# Tuning a minibinder against molybdenum cofactor guanylyltransferase

A methionine sits on a helix at the heart of this site on molybdenum cofactor guanylyltransferase. On one side lies a loop with two prolines, and on the other a second helix bearing small side chains and an aspartate.

Target sequence: MSKQDHLPAIILASGLSRRMGSDKTQMLLGGRPLIAHILERLRMQADPVWINAPSDYPLDLGIPNYADPLPDRPGPLAGVLAGLMALERHDEQYSHILTVPGDTPFLPHDLVERLRAVATTGTIILAASGGRTHPVIALWPKNLASDLAVWLDDPHHRRVFDFVDRHPRVIVDFLMVDTDLGSQDPFFNINTPEDLKQAEALLQKGI

Starting binder, 73 residues: MPKLNEAEKEAALAYYVFLRSKRYANAERKRKNSPKLQAQFYEVKALLKSNGFTAYDLTKAFADDYWARTGGQ

Here is the predicted structure of the unmutated complex.
Amino acid sequence: MSKQDHLPAIILASGLSRRMGSDKTQMLLGGRPLIAHILERLRMQADPVWINAPSDYPLDLGIPNYADPLPDRPGPLAGVLAGLMALERHDEQYSHILTVPGDTPFLPHDLVERLRAVATTGTIILAASGGRTHPVIALWPKNLASDLAVWLDDPHHRRVFDFVDRHPRVIVDFLMVDTDLGSQDPFFNINTPEDLKQAEALLQKGI
Amino acid sequence: MPKLNEAEKEAALAYYVFLRSKRYANAERKRKNSPKLQAQFYEVKALLKSNGFTAYDLTKAFADDYWARTGGQ
Repeated sequence: MSKQDHLPAIILASGLSRRMGSDKTQMLLGGRPLIAHILERLRMQADPVWINAPSDYPLDLGIPNYADPLPDRPGPLAGVLAGLMALERHDEQYSHILTVPGDTPFLPHDLVERLRAVATTGTIILAASGGRTHPVIALWPKNLASDLAVWLDDPHHRRVFDFVDRHPRVIVDFLMVDTDLGSQDPFFNINTPEDLKQAEALLQKGI
Repeated sequence: MPKLNEAEKEAALAYYVFLRSKRYANAERKRKNSPKLQAQFYEVKALLKSNGFTAYDLTKAFADDYWARTGGQ
């Protein structure tokens, strides 16, 4: 496959909840950090893979970290900007970057294939499942970097959909996954100890 | 606003990056920025914008410096 078939991805791990301790991306799932499961799924369908995490992130994943360039802007858009700016530092002719959150370990194996199939210049491609659009599971066109930086210069601009709704976008719906534990959202995210227990059971089923 | 030559633009941009780094360190430590730091930052930011620098240019200059200093992240 040519280098133009490689799609870069960045894992958004900068603003994770304190509810599960200081950083849930380091929680163990099947004896491995949660972030390691996400990286494993991404490496099969994206290249290069980067992380957006605090500069003192304690895990060495063997991938570049691009910390938020805007630490006083809560929410994931600062991480999206970090990804777009990281994209411009590379001499490859990438058209889009994939973002994924740091709490979604069972990403579909065809995530990139499905999103890339509808990607066009200037269009944001968003994943959806279970009647919900997941605004941080998305392909972002590289040409948005300047507009996003201008948008975030206003401290009142923080909500992801307020930015997304200003741009052309396409929604790609992903089906629920049938398992022995029932129908499961492929974008199931871990927020609580109960979520982790469910994720452990799903992992044993080979989701 | 003063019109800057290229050397003055370079110096102002370096000063902006310096001030933004201080603001970033304060944010990481959950410290307030002093009124003097705030005034200096917004003054140089406005000066650079009036001389053709975009919000992207300014953020990129900071990010390039920050990521270079934290290599091996």

The structures here were computed rather than measured, so every effect on binding should be read as a prediction. The starting binder met the site with three helices. Each design made one substitution in the baseline, meaning the best binder so far, and was compared with it.

## Design 1: Ala14→Lys

Ala14, in the binder's first helix, had no steady contact with the target. With Ala14→Lys, the binder was predicted to match the baseline. The lysine found no partner either, which probably explains why its length and charge made little difference. Alanine stayed.

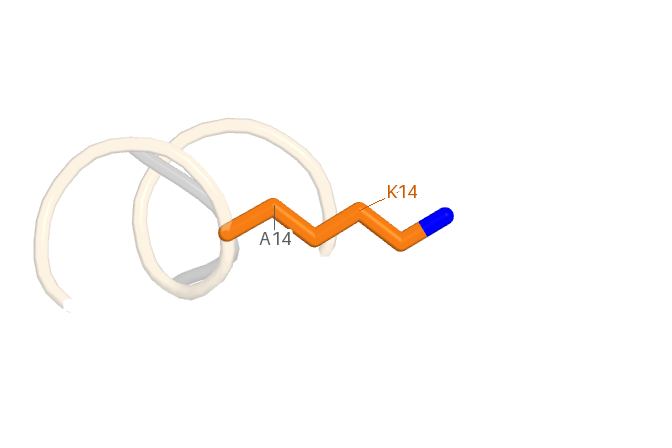
Ala14→Lys, with no target residue near enough to draw; close-ups show the old side chain in gray, the new one in orange and target residues in blue. In every panel, a dashed line is a polar contact in that particular model; the text follows the consensus of the predictions, so the two can differ.

## Design 2: Ser50→Ala

Ser50, in the binder's second helix, made no lasting contact with the target. The computed effect of Ser50→Ala on binding was flat. Alanine also stayed clear of the target, so the hydroxyl seemed dispensable. The baseline was unchanged.

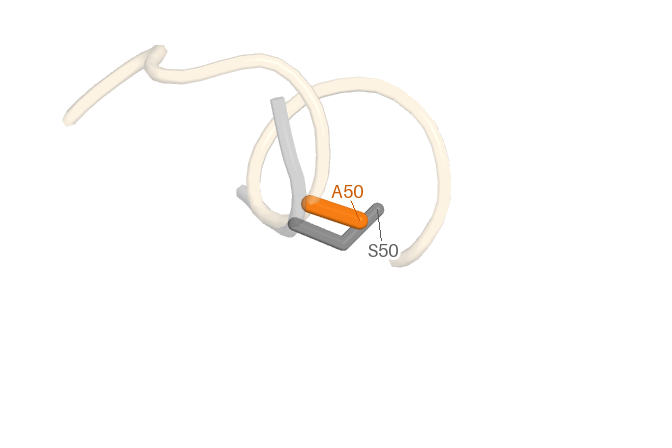
Ser50→Ala, with no target residue close enough to show.

## Design 3: Trp67→Leu

From the binder's third helix, Trp67 packed against the target's Tyr66, Ala82, Met85 and Arg89 and hydrogen-bonded to the backbone of its Ala67. With leucine here, the binder was expected to fall far short of the baseline.

No reliable bound arrangement emerged. Leucine is hydrophobic too, but it lacks both the broad ring and the NH donor, which likely let tryptophan engage loop and helix together. Trp67 was kept.

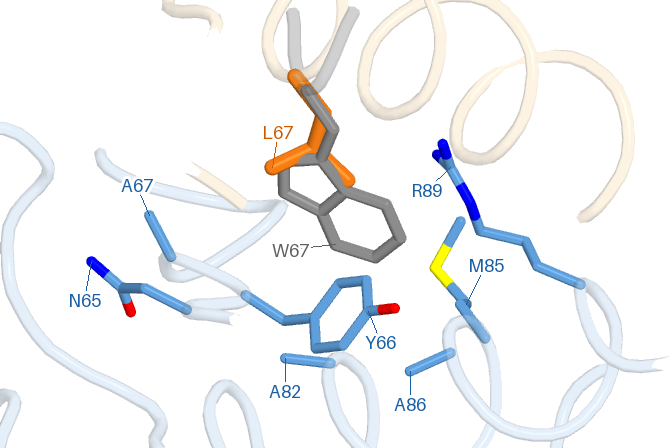
Trp67→Leu beside target residues including Tyr66, Ala67, Ala82, Met85 and Arg89.

## Design 4: Ala55→Ile

Ala55, also in the binder's third helix, rested against the target's Val150 and Asp153. Our model estimated that Ala55→Ile boosted binding.

Isoleucine kept both contacts and reached the target's Ala149, probably covering this nonpolar patch more fully than a methyl group could. The gain came even though the binder's Lys49 lost its salt bridge to Asp153. This design became the baseline.

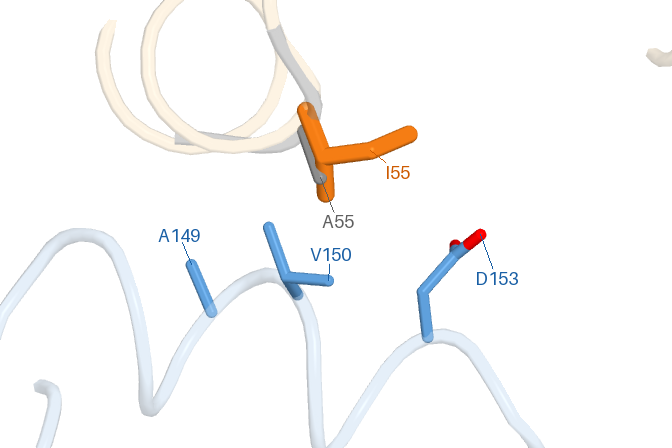
Ala55→Ile with the target's Ala149, Val150 and Asp153.

## Design 5: Ile55→Glu

The binder's new Ile55 lay against the target's Ala149, Val150 and Asp153. The version carrying Ile55→Glu underperformed the baseline in predicted binding.

Glutamate touched the same residues but brought a negative charge close to Asp153, and the binder's Lys60 lost contact with the target's Met85. Repulsion and a poorer match to the nonpolar patch were the likely costs. Isoleucine remained.

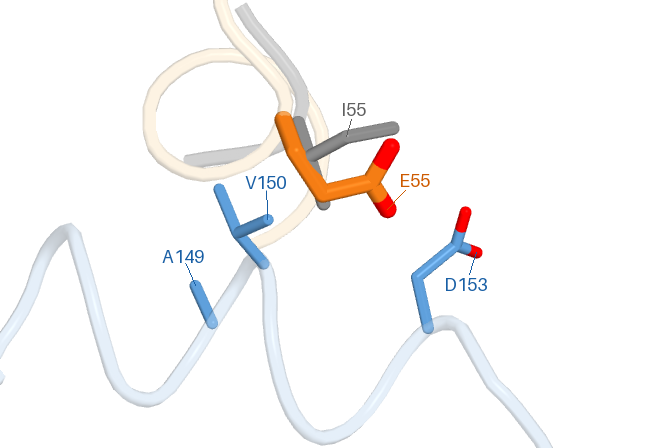
Ile55→Glu next to the target's Ala149, Val150 and Asp153.

## Design 6: Tyr56→Lys

The binder's Tyr56 packed against the target's Met85, Glu88, Ala145, Ser146 and Ala149, and hydrogen-bonded to Glu88. For Tyr56→Lys, the computed outcome was strongly negative.

The binder could no longer be placed on the target with confidence. Lysine could in principle pair with Glu88, but a thin, flexible chain probably could not replace a ring spanning two target helices. Tyrosine stayed.

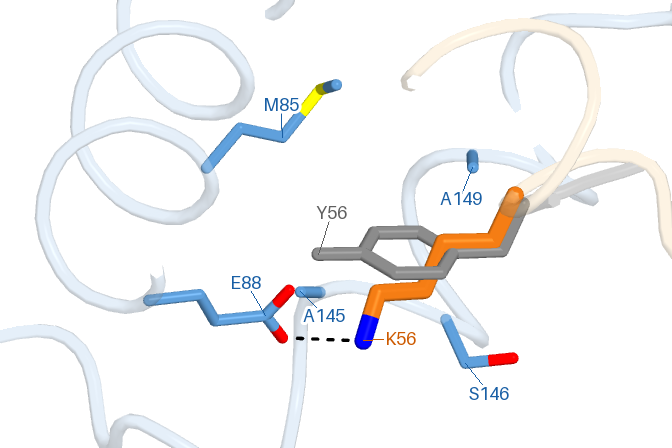
Tyr56→Lys among the target's Met85, Glu88, Ala145, Ser146 and Ala149.

## Design 7: Ala63→Leu

Ala63, in the binder's third helix, touched the target's Met85. With Ala63→Leu included, the binder was expected to trail the baseline.

Leucine reached the target's Pro69 as well as Met85, and the binder's Tyr66 and Trp67 gained contacts. However, its Tyr56, Thr59 and Phe62 lost their packing on the target's Ala149, Met85 and Pro69, respectively. The extra bulk may have nudged the helix out of its seat. Alanine was retained.

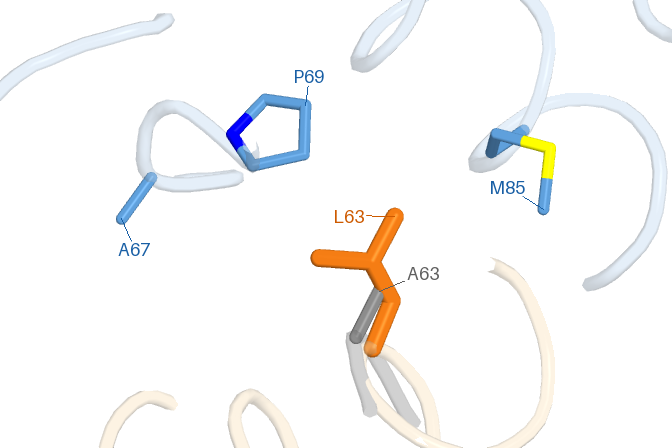
Ala63→Leu with the target's Ala67, Pro69 and Met85.

## Design 8: Tyr56→Arg

The binder's Tyr56 stretched from the target's Met85 and Glu88 across to Ala145, Ser146 and Ala149. Our model estimated that Tyr56→Arg sharply diminished binding.

Arginine formed a salt bridge with Glu88 and touched Ala145 and Ser146, but gave up Met85 and Ala149. The binder's Thr59 and Lys60 also left Met85, while contacts along the target's loop rearranged. As with lysine, charge apparently could not make up for the ring's packing. The baseline stood.

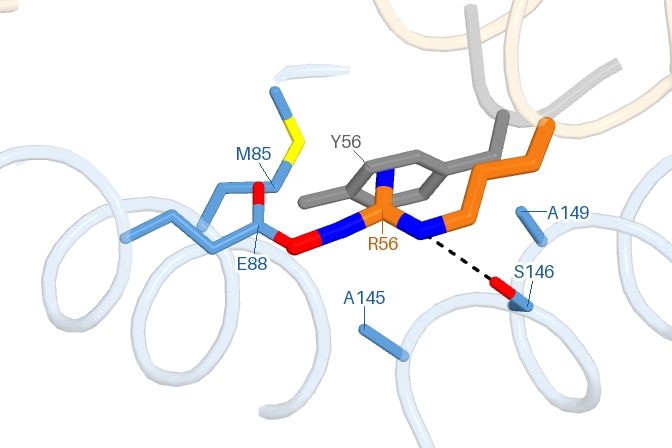
Tyr56→Arg with the target's Met85, Glu88, Ala145, Ser146 and Ala149.

## Design 9: Lys45→Tyr

Lys45, in the binder's second helix, formed a salt bridge with the target's Asp153. The binder carrying Lys45→Tyr was predicted to bind far less well than the baseline.

Tyrosine packed against the target's Ser146 and hydrogen-bonded to it, but the salt bridge was gone. The binder's Ile55 and Tyr56 also lost contact with the target's Ala149. A neutral hydrogen bond seemed a poor trade for the charge pair, and lysine stayed.

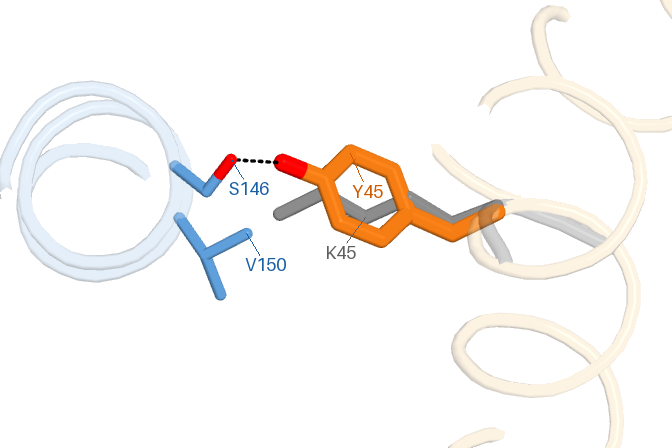
Lys45→Tyr near the target's Ser146 and Val150, with the old binder laid onto the new pose.

## Design 10: Tyr66→Leu

The binder's Tyr66, in its third helix, hydrogen-bonded to the target's Ser55. The computed comparison of Tyr66→Leu with the baseline came out about even.

Leucine only grazed the target's Ser55, Ala67, Asp68 and Pro69. The hydrogen bond may have been worth little because water could satisfy the same groups. The substitution was not carried forward.

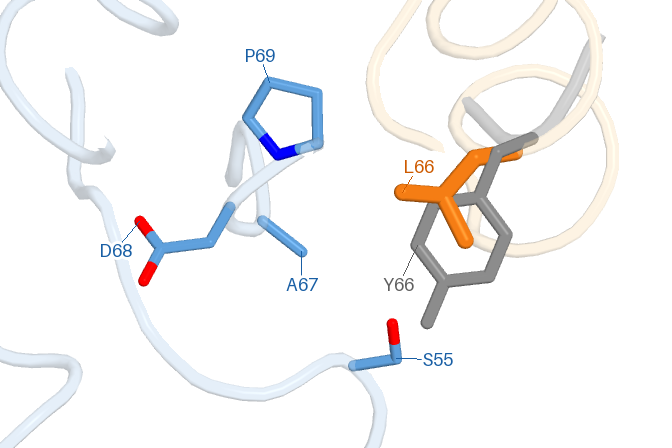
Tyr66→Leu beside the target's Ser55, Ala67, Asp68 and Pro69.

## Design 11: Thr59→Asn

Thr59, in the binder's third helix, packed against the target's Pro69 and Met85. With Thr59→Asn, the binder was expected to track the baseline closely.

Asparagine brushed the target's Leu70, Leu81, Met85 and Ala149. Meanwhile, the binder's Tyr24 gained contact with the target's Pro69, and its Trp67 with Ala86, perhaps offsetting the looser fit. Threonine remained.

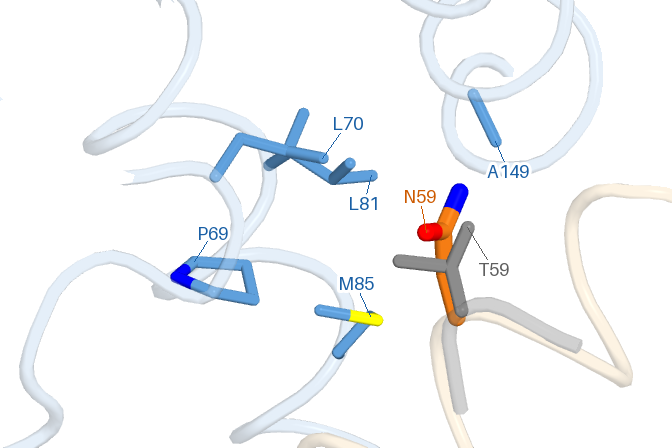
Thr59→Asn among the target's Pro69, Leu70, Leu81, Met85 and Ala149.

## Design 12: Lys45→Leu

In the baseline, the binder's Lys45 paired with the target's Asp153. Our model estimated that Lys45→Leu greatly weakened binding.

Leucine made no steady target contact. Shorter and uncharged, it had nothing to offer a carboxylate, which again pointed to the missing salt bridge. Lysine was kept.

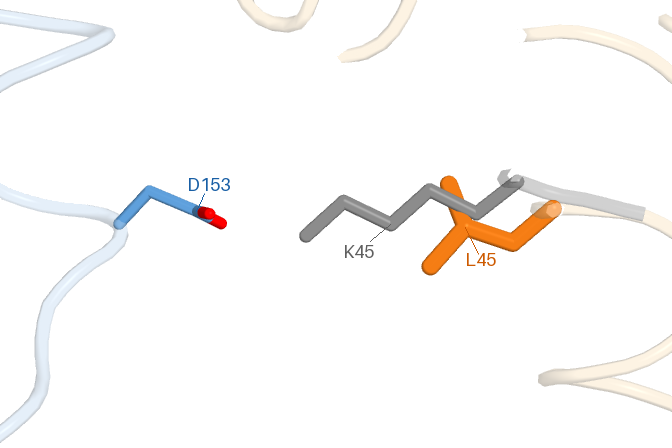
Lys45→Leu and the target's Asp153.

## Design 13: Phe62→Pro

Phe62, within the binder's third helix, packed against the target's Pro69. The design carrying Phe62→Pro ranked far below the baseline in predicted binding.

Proline had no lasting target contact, and the binder's Lys60, Asp64 and Tyr66 lost their interactions with the target's Met85, Arg89 and Ser55. The binder's Glu28 also came near the like-charged target Asp56. Proline lacks a backbone NH and may have distorted the helix, so the loss could not be pinned on the missing ring alone. Phenylalanine stayed.

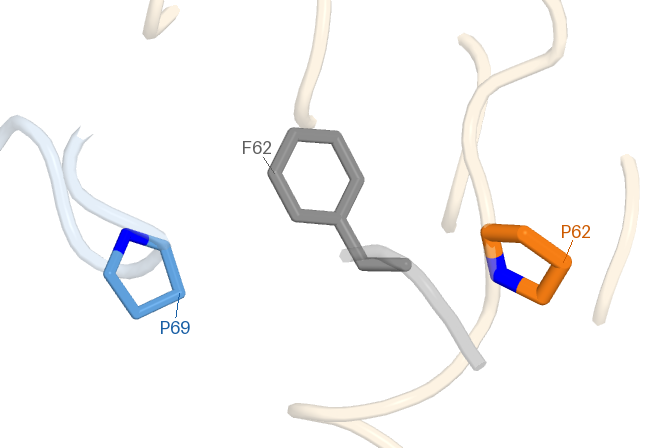
Phe62→Pro beside the target's Pro69.

## Design 14: Gln73→Leu

Gln73, on the binder's C-terminal tail, only skimmed the target's Pro64 and Arg89. The computed outcome for Gln73→Leu was essentially neutral.

Leu73 hydrogen-bonded to Arg89 through its backbone, which requires no particular side chain. A contact at a presumably mobile chain end seemed to add little, and the baseline was unchanged.

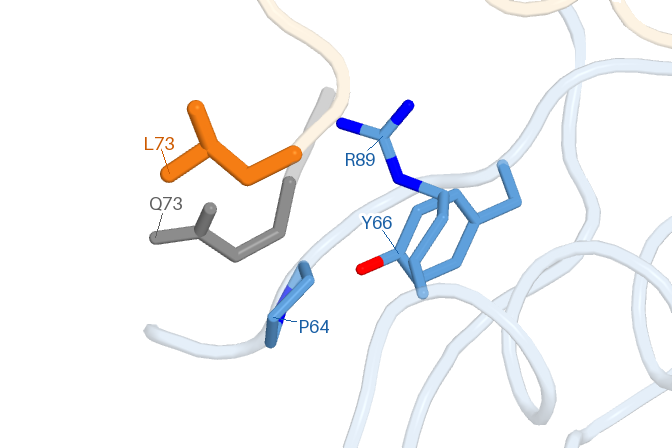
Gln73→Leu with the target's Pro64, Tyr66 and Arg89.

## Design 15: Arg20→Asn

Arg20, in the binder's first helix, hydrogen-bonded to the backbone of the target's Pro69. With Arg20→Asn included, the binder was expected to outbind the baseline.

Asparagine gave up that bond and lightly touched the target's Pro71, while the binder's Tyr24 gained packing on the target's Leu70. A shorter side chain may have let the helix settle better against the loop. This became the baseline, with Ile55 still in place.

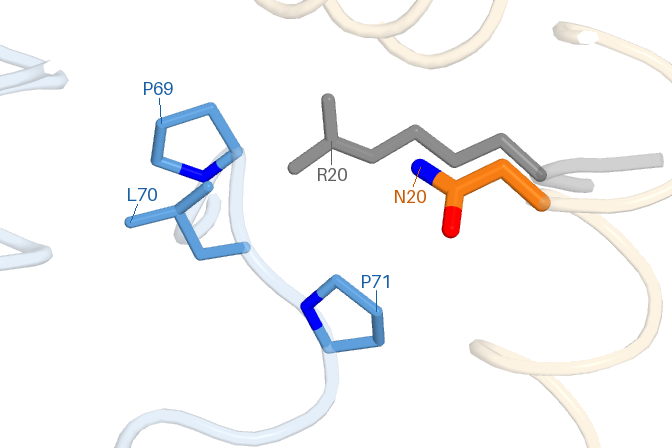
Arg20→Asn along the target's Pro69, Leu70 and Pro71.

## Design 16: Asn20→Glu

The binder's Asn20 made only glancing contact with the target's Pro71. Our model estimated that Asn20→Glu strengthened binding.

Glutamate packed against Pro71, and the binder's Ala27 and Ala63 gained contacts with the target's Asp72 and Pro69, respectively. Its extra methylene may have suited the proline ring while remaining less bulky than arginine. No salt bridge appeared, so the contacts left the role of its charge unexplained. Glu20 joined the baseline.

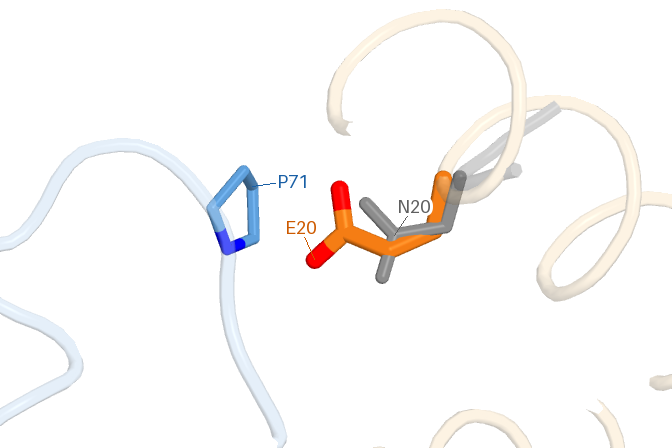
Asn20→Glu beside the target's Pro71.

## Design 17: Lys45→Met

The binder's Lys45 still held its salt bridge to the target's Asp153. The binder carrying Lys45→Met fell well behind the baseline, with a large predicted loss of binding.

Methionine found no steady partner. The binder's Arg23 gained a salt bridge to the target's Asp72, but the recent Ala27 and Ala63 contacts disappeared. Methionine resembles lysine in shape, so together with tyrosine and leucine it suggested that positive charge was what mattered. Lysine remained.

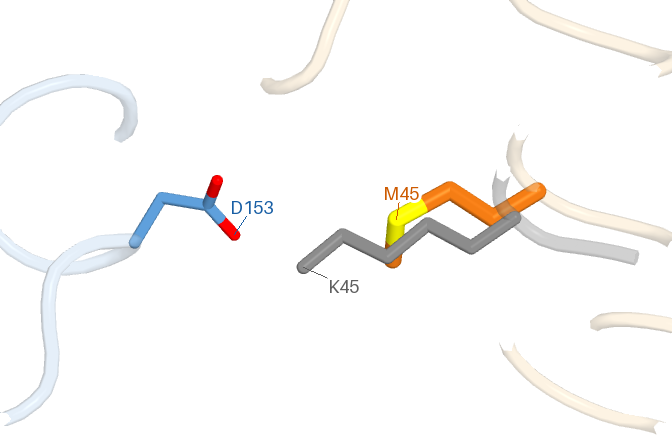
Lys45→Met and the target's Asp153.

## Design 18: Asp64→Ser

Asp64, in the binder's third helix, formed a salt bridge with the target's Arg89. The computed effect of Asp64→Ser was close to nil.

Serine made just faint contact with Arg89. This charge pair seemed expendable, perhaps because water competed well for both partners. Aspartate stayed in the baseline.

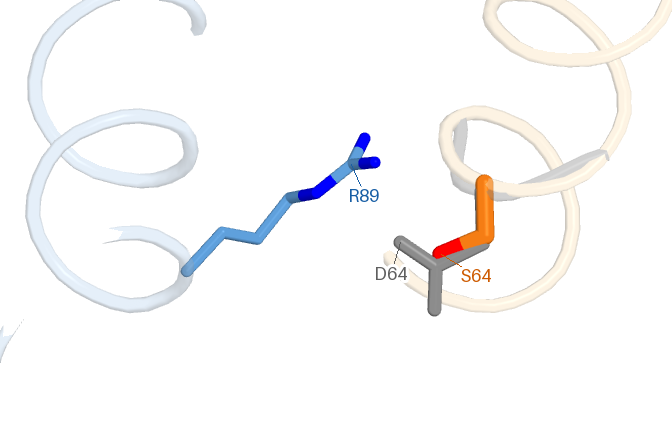
Asp64→Ser beside the target's Arg89.

## What this target wants from a binder

The best binder overall was Design 16, which differed from the start by Arg20→Glu + Ala55→Ile. It was predicted to bind far better than the starting design, and its interface was modelled with confidence.

Final sequence: MPKLNEAEKEAALAYYVFLESKRYANAERKRKNSPKLQAQFYEVKALLKSNGFTIYDLTKAFADDYWARTGGQ

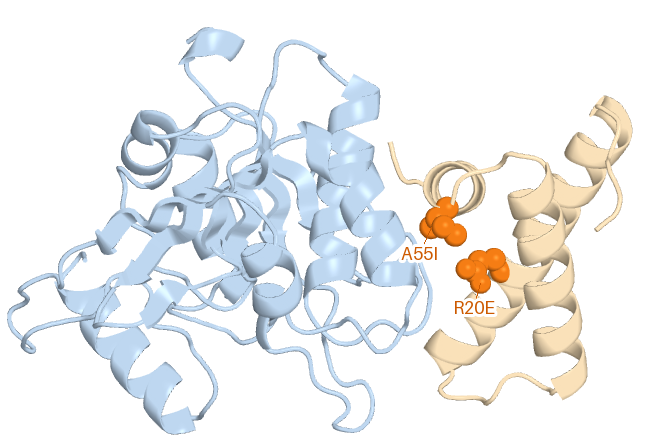
The final complex, with the target in pale blue, the binder in pale orange and side chains that differ from the start as orange spheres.

The predictions favored two aromatic anchors flanking the target's Met85. Binder Trp67 supplied a broad ring and a hydrogen bond to the target's loop backbone, while binder Tyr56 spanned two target helices and hydrogen-bonded to Glu88. They also favored a positive charge at binder position 45, facing the target's Asp153, and a branched hydrophobic side chain at 55, over the target's Ala149 and Val150.

At binder position 20, beside the target's Pro71, glutamate was preferred to asparagine, and asparagine to arginine. Small alanine suited position 63, and Phe62 was worth keeping against the target's Pro69. Binder positions 14, 50, 59, 64, 66 and 73 each tolerated the one substitution tried.

The predictions argued against shrinking Trp67, trading Tyr56 for a basic residue, neutralizing Lys45, placing an acid at 55, crowding position 63 or putting proline inside the third helix.